User: How can a nanobody grip a patch that mixes greasy side chains with charges and exposed backbone? The site lies on helices and loops of a nucleotide-diphospho-sugar transferase domain-containing protein from Dyella.

Target: MRSVKDWALQQGHEYQFVDDRLFDYVPAQIMQTPPSTVLPLTDLARLGLLKDLLNSGYDRAIWVDADVLVFRPEYFRIPDLCGGMLCREVWTYEDENKQIRHRPGINNAVAAFDRGHPLLDFLHHAALELFAHLRPEQIHSSRIGTDFYTLLGRIYPMRLLTQVACFSPIITRALLSGEQTYLLREYGDQFGDPFHAVNLSRFKLVEDAAKEAPQVRDVMSEEQLLRLKFTTMKNFGTHS

Starting nanobody: EVQLVESGGGLVQAGGSLRLSCVASGITFSSILMAWYRQPPGNERDWVATILGRRTVYADSVKGRFTVSRDNAKNTLYLQMNSLEPEDTATYYCWDLNRQIWGQGTLVTVSS

Expert: In general, it must cover nonpolar surface without stranding polar groups. Every structure and outcome here is computed rather than measured. Numbering runs sequentially along each chain, not by an antibody scheme.

User: What do I32V, R55K and L97A do to the binder?

Expert: Ile32 in CDR1 touches target Phe23, and Leu97 in CDR3 meets target Pro34. Arg55 in CDR2 lies against target Met31 and hydrogen-bonds to the target backbone at Asp24 and Val26. The mutant ranks better and becomes the current lead. Val32 keeps its contact, Lys55 loses only the Asp24 bond, and Ala97 grazes target Ser36, where binder Trp95 takes over from Gln100. Smaller side chains may seat more easily, though no single replacement can be credited.

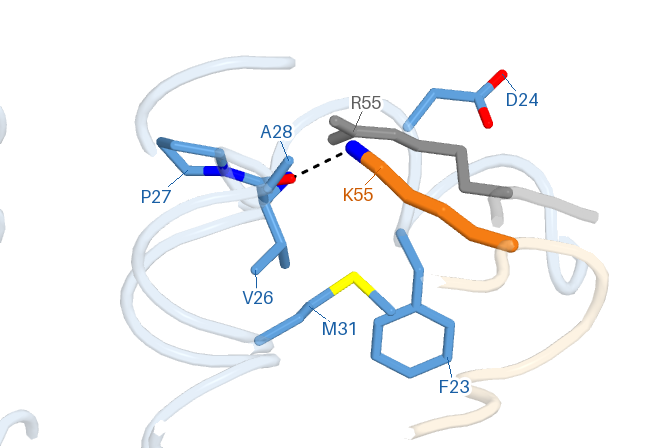
R55K beside target Asp24, Val26 and Met31, with the old side chain gray, the new one orange and target residues blue. Each close-up shows one of several predicted models, with close polar atoms joined by dashes; the text counts only contacts that most of the models share.

User: What about I27H, V32F and L52Y?

Expert: Ile27 in CDR1 has no lasting contact, Val32 touches target Phe23, and Leu52 in CDR2 nestles among target Phe23, Val26, Met31 and Leu41. This mutant ranks far worse. No reliable bound arrangement emerges, perhaps because two aromatic rings crowd that hydrophobic patch.

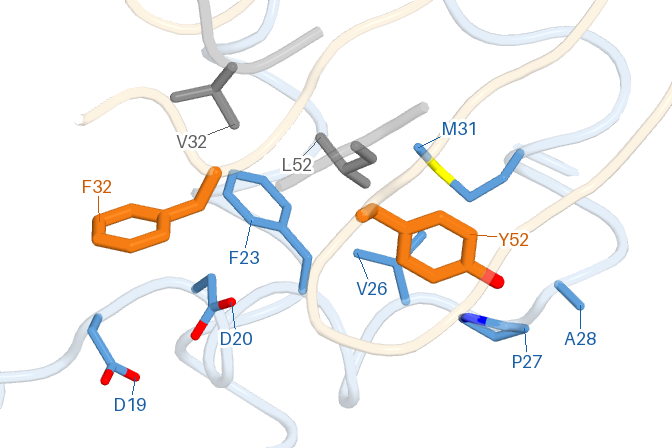
L52Y and V32F near target Phe23, Val26 and Met31.

User: And L33S with R99H?

Expert: Leu33 in CDR1 rests against target Val38 and Leu41, while Arg99 in CDR3 brushes target Gln215. Binding is predicted to be much weaker. The binder cannot be placed with confidence; serine is plausibly too small and polar to cover those greasy residues.

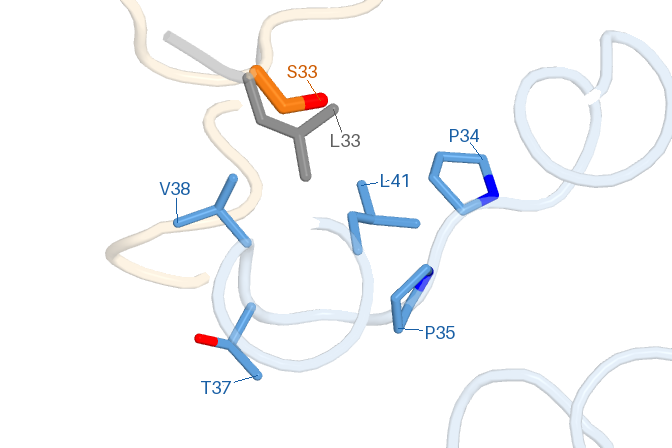
L33S near target Pro34, Val38 and Leu41.

User: How do T50V, L52Y and R99S fare?

Expert: Thr50 in CDR2 touches target Met31 and Pro34 and hydrogen-bonds to that methionine's backbone. Leu52 occupies the hydrophobic patch, and Arg99 is peripheral. The combination ranks far worse, with no dependable pose. Losing threonine's hydroxyl or adding tyrosine's bulk could be responsible.

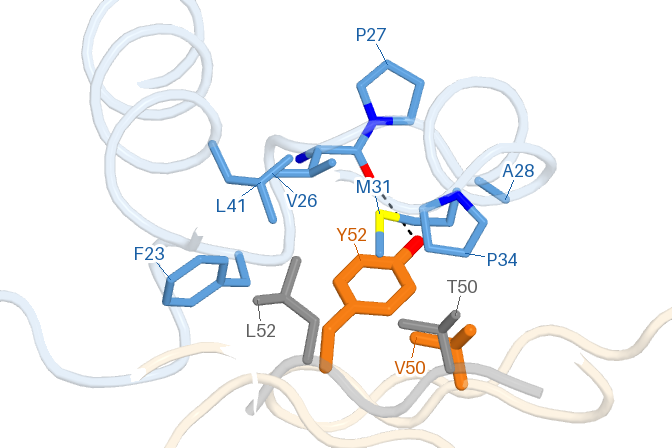
L52Y and T50V near target Phe23, Met31 and Pro34.

User: What happens with K55N and V57Y?

Expert: Lys55 bonds to the backbone of target Val26, and Val57 in CDR2 covers target Ala28 and Met31. The ranking is about the same, so the current lead stays. Asn55 hydrogen-bonds to target Asp24 and the Phe23 backbone, while Tyr57 keeps valine's partners. New contacts form with target Pro34, Thr37 and Val38, but binder Thr50 loses its hydrogen bond. Gains and losses may cancel.

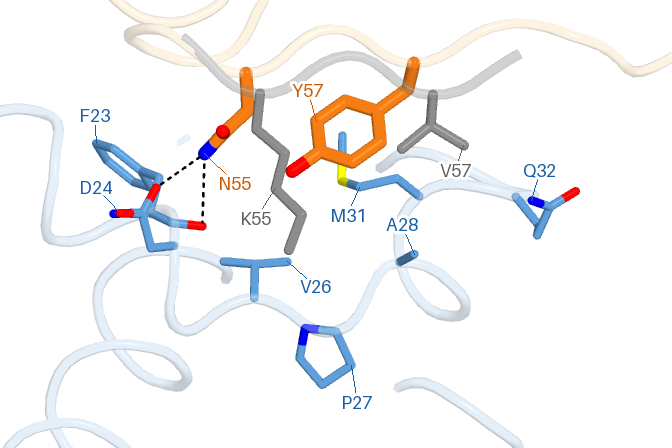
K55N and V57Y near target Phe23, Asp24, Ala28 and Met31.

User: And L52E with R54E?

Expert: Leu52 sits in the hydrophobic patch, while Arg54 in CDR2 forms a salt bridge with target Asp24 and lies against the like-charged target Arg21. The mutant ranks roughly level and is not kept. It binds in a different modelled pose, with Glu52 touching target Leu226 and pairing with target Lys229, and Glu54 lacking a steady partner. The tie therefore does not show that the original patch accepts a charge.

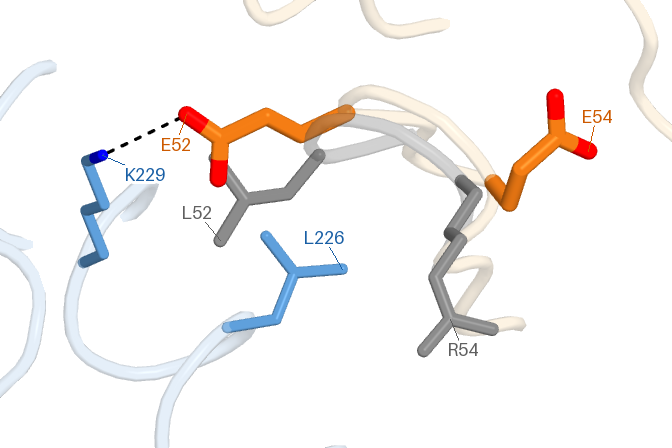
L52E and R54E with target Leu226 and Lys229, the old binder laid onto the new pose.

User: What about G53S and V57N?

Expert: Gly53 in CDR2 skims target Asp20, and Val57 covers target Ala28 and Met31. This pair is predicted to bind more weakly, although Ser53 hydrogen-bonds to Asp20 and Asn57 to the Ala28 backbone. Those bonds may not repay the cost of stripping water from polar groups, or the loop may need glycine's flexibility.

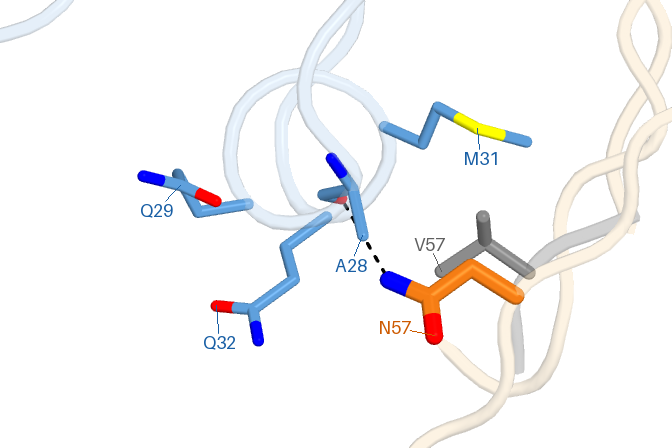
V57N beside target Ala28 and Met31.

User: What comes of T56S, W95Y and A97S?

Expert: Thr56 in CDR2 grazes target Met31. In CDR3, Trp95 leans on target Ser36, which Ala97 only brushes. The mutant ranks worse. Ser56 remains marginal, Ser97 bonds to the backbone of target Pro35, and binder Gln100 returns to Ser36, but Tyr95 holds no steady contact. Losing tryptophan's broad ring may outweigh the gains.

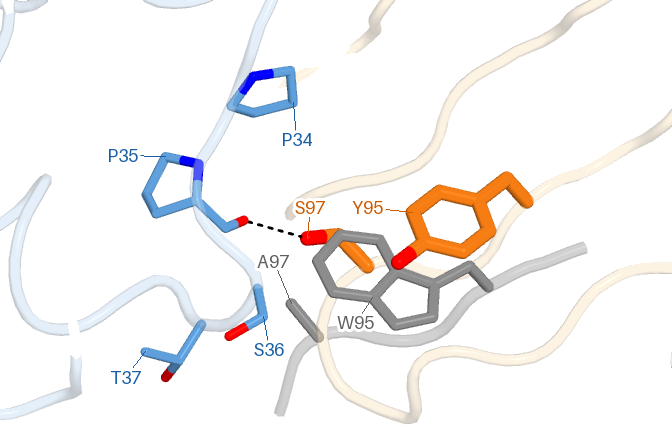
A97S and W95Y near target Pro35 and Ser36.

User: And K55I with W95I?

Expert: Lys55 reaches target Met31 and the Val26 backbone, and Trp95 meets target Ser36. Predicted binding is far weaker, and no trustworthy pose remains. Isoleucine offers neither lysine's hydrogen-bonding tip nor tryptophan's reach, and either loss could matter.

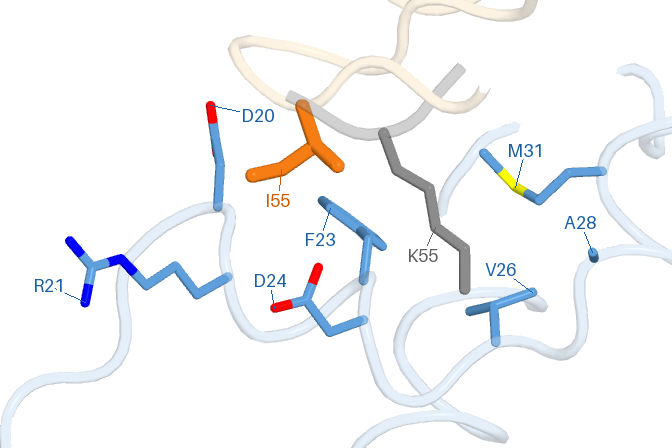
K55I near target Asp24, Val26 and Met31.

User: How about T50I and R99Q?

Expert: Thr50 fits against target Met31 and Pro34, while Arg99 scarcely reaches target Gln215. This one ranks far worse than the current lead. Its placement is uncertain, but a larger side chain without a hydroxyl may fit poorly against the target backbone.

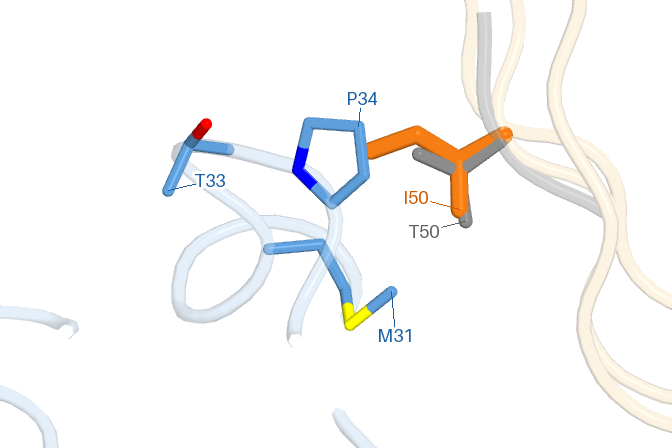
T50I beside target Met31 and Pro34.

User: What do L33F and T50L do?

Expert: Leu33 contacts target Val38 and Leu41, and Thr50 bonds to the backbone of target Met31. Together the replacements rank far worse, leaving no convincing complex. Both add bulk, which could hold the surfaces apart.

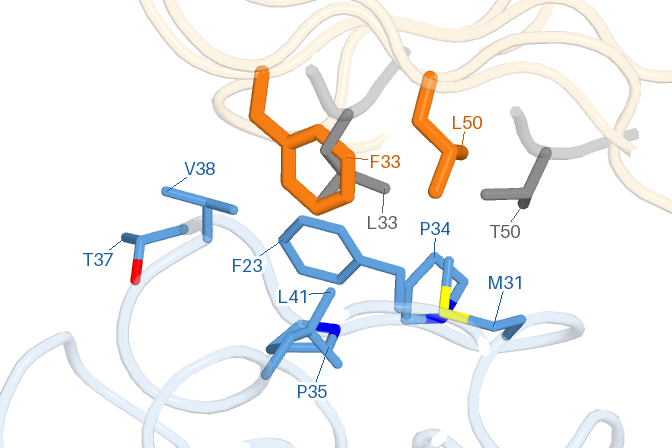
L33F and T50L near target Met31, Pro34, Val38 and Leu41.

User: And L33W with K55I?

Expert: Leu33 covers target Val38 and Leu41, and Lys55 bonds to the backbone of target Val26. The mutant is predicted to bind much more weakly. Without a reliable pose, crowding by tryptophan and the lost hydrogen bond are only candidate explanations.

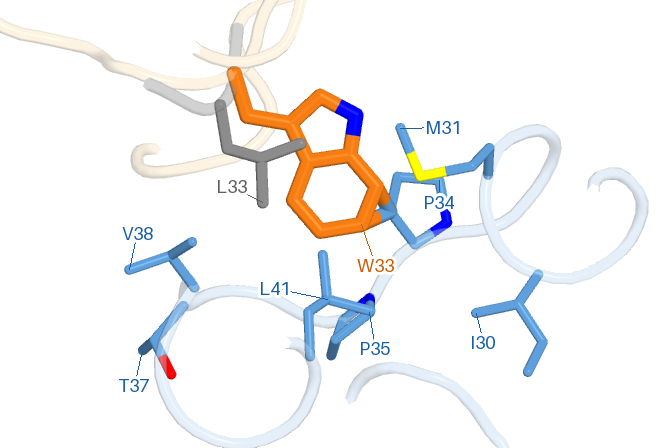
L33W near target Pro34, Val38 and Leu41.

User: What about N98S and Q100N?

Expert: Both CDR3 residues make glancing contacts, Asn98 with target Gln215 and Gln100 with target Ser36 and Thr37. The mutant ranks better and becomes the current lead. Asn100 settles against Ser36, which Ser98 brushes. Binder Val32 also gains target Val38, and binder Trp95 gains target Pro34. Shorter side chains may let these neighbors approach more closely.

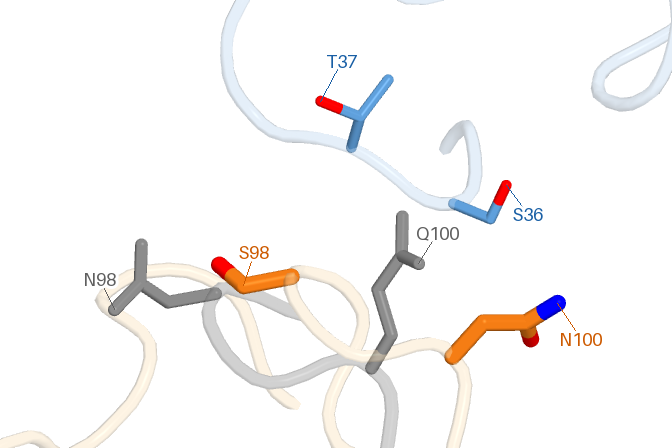
Q100N and N98S near target Ser36 and Thr37.

User: And F29S with I51V?

Expert: Neither Phe29 in CDR1 nor Ile51 in CDR2 touches the target consistently. The mutant is predicted to bind more tightly, so both replacements are kept. Ser29 and Val51 also lack steady partners, so contacts do not explain the gain.

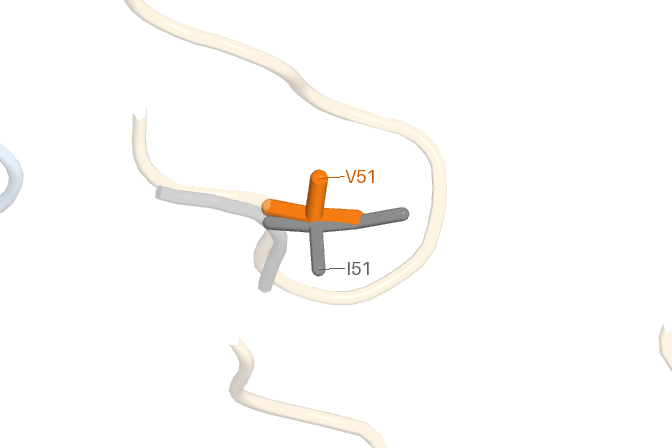
I51V, with no target residue close enough to be drawn.

User: Which design is best overall?

Expert: The best carries F29S, I32V, I51V, R55K, L97A, N98S and Q100N. It ranks far better than the start, and its predicted interface is moderately confident.

Final nanobody: EVQLVESGGGLVQAGGSLRLSCVASGITSSSVLMAWYRQPPGNERDWVATVLGRKTVYADSVKGRFTVSRDNAKNTLYLQMNSLEPEDTATYYCWDASRNIWGQGTLVTVSS

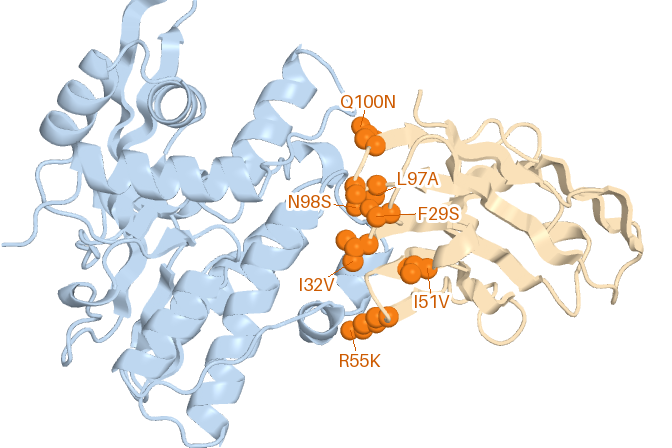
The final complex, with the target pale blue, the binder pale orange and side chains that differ from the start as orange spheres.

User: What does this target want from a binder?

Expert: The predictions favor modest aliphatic side chains, binder Val32, Leu33 and Leu52, over the target patch formed by Phe23, Val26, Met31, Pro34, Val38 and Leu41. They also favor hydrogen-bond donors facing the target backbone: compact Thr50, and Lys55 or possibly asparagine there. Binder position 57 suits nonpolar surface against target Ala28 and Met31, while framework Trp47, never varied, meets target Gln32. Near target Ser36, the favored CDR3 combines Trp95 with short side chains at 97, 98 and 100.

Because the replacements come in groups, individual preferences remain inferences. The predictions argue against aromatic bulk at binder positions 32, 33 and 52, serine at 33, purely aliphatic side chains at 50 and 55, and trading nonpolar contact for extra hydrogen bonds.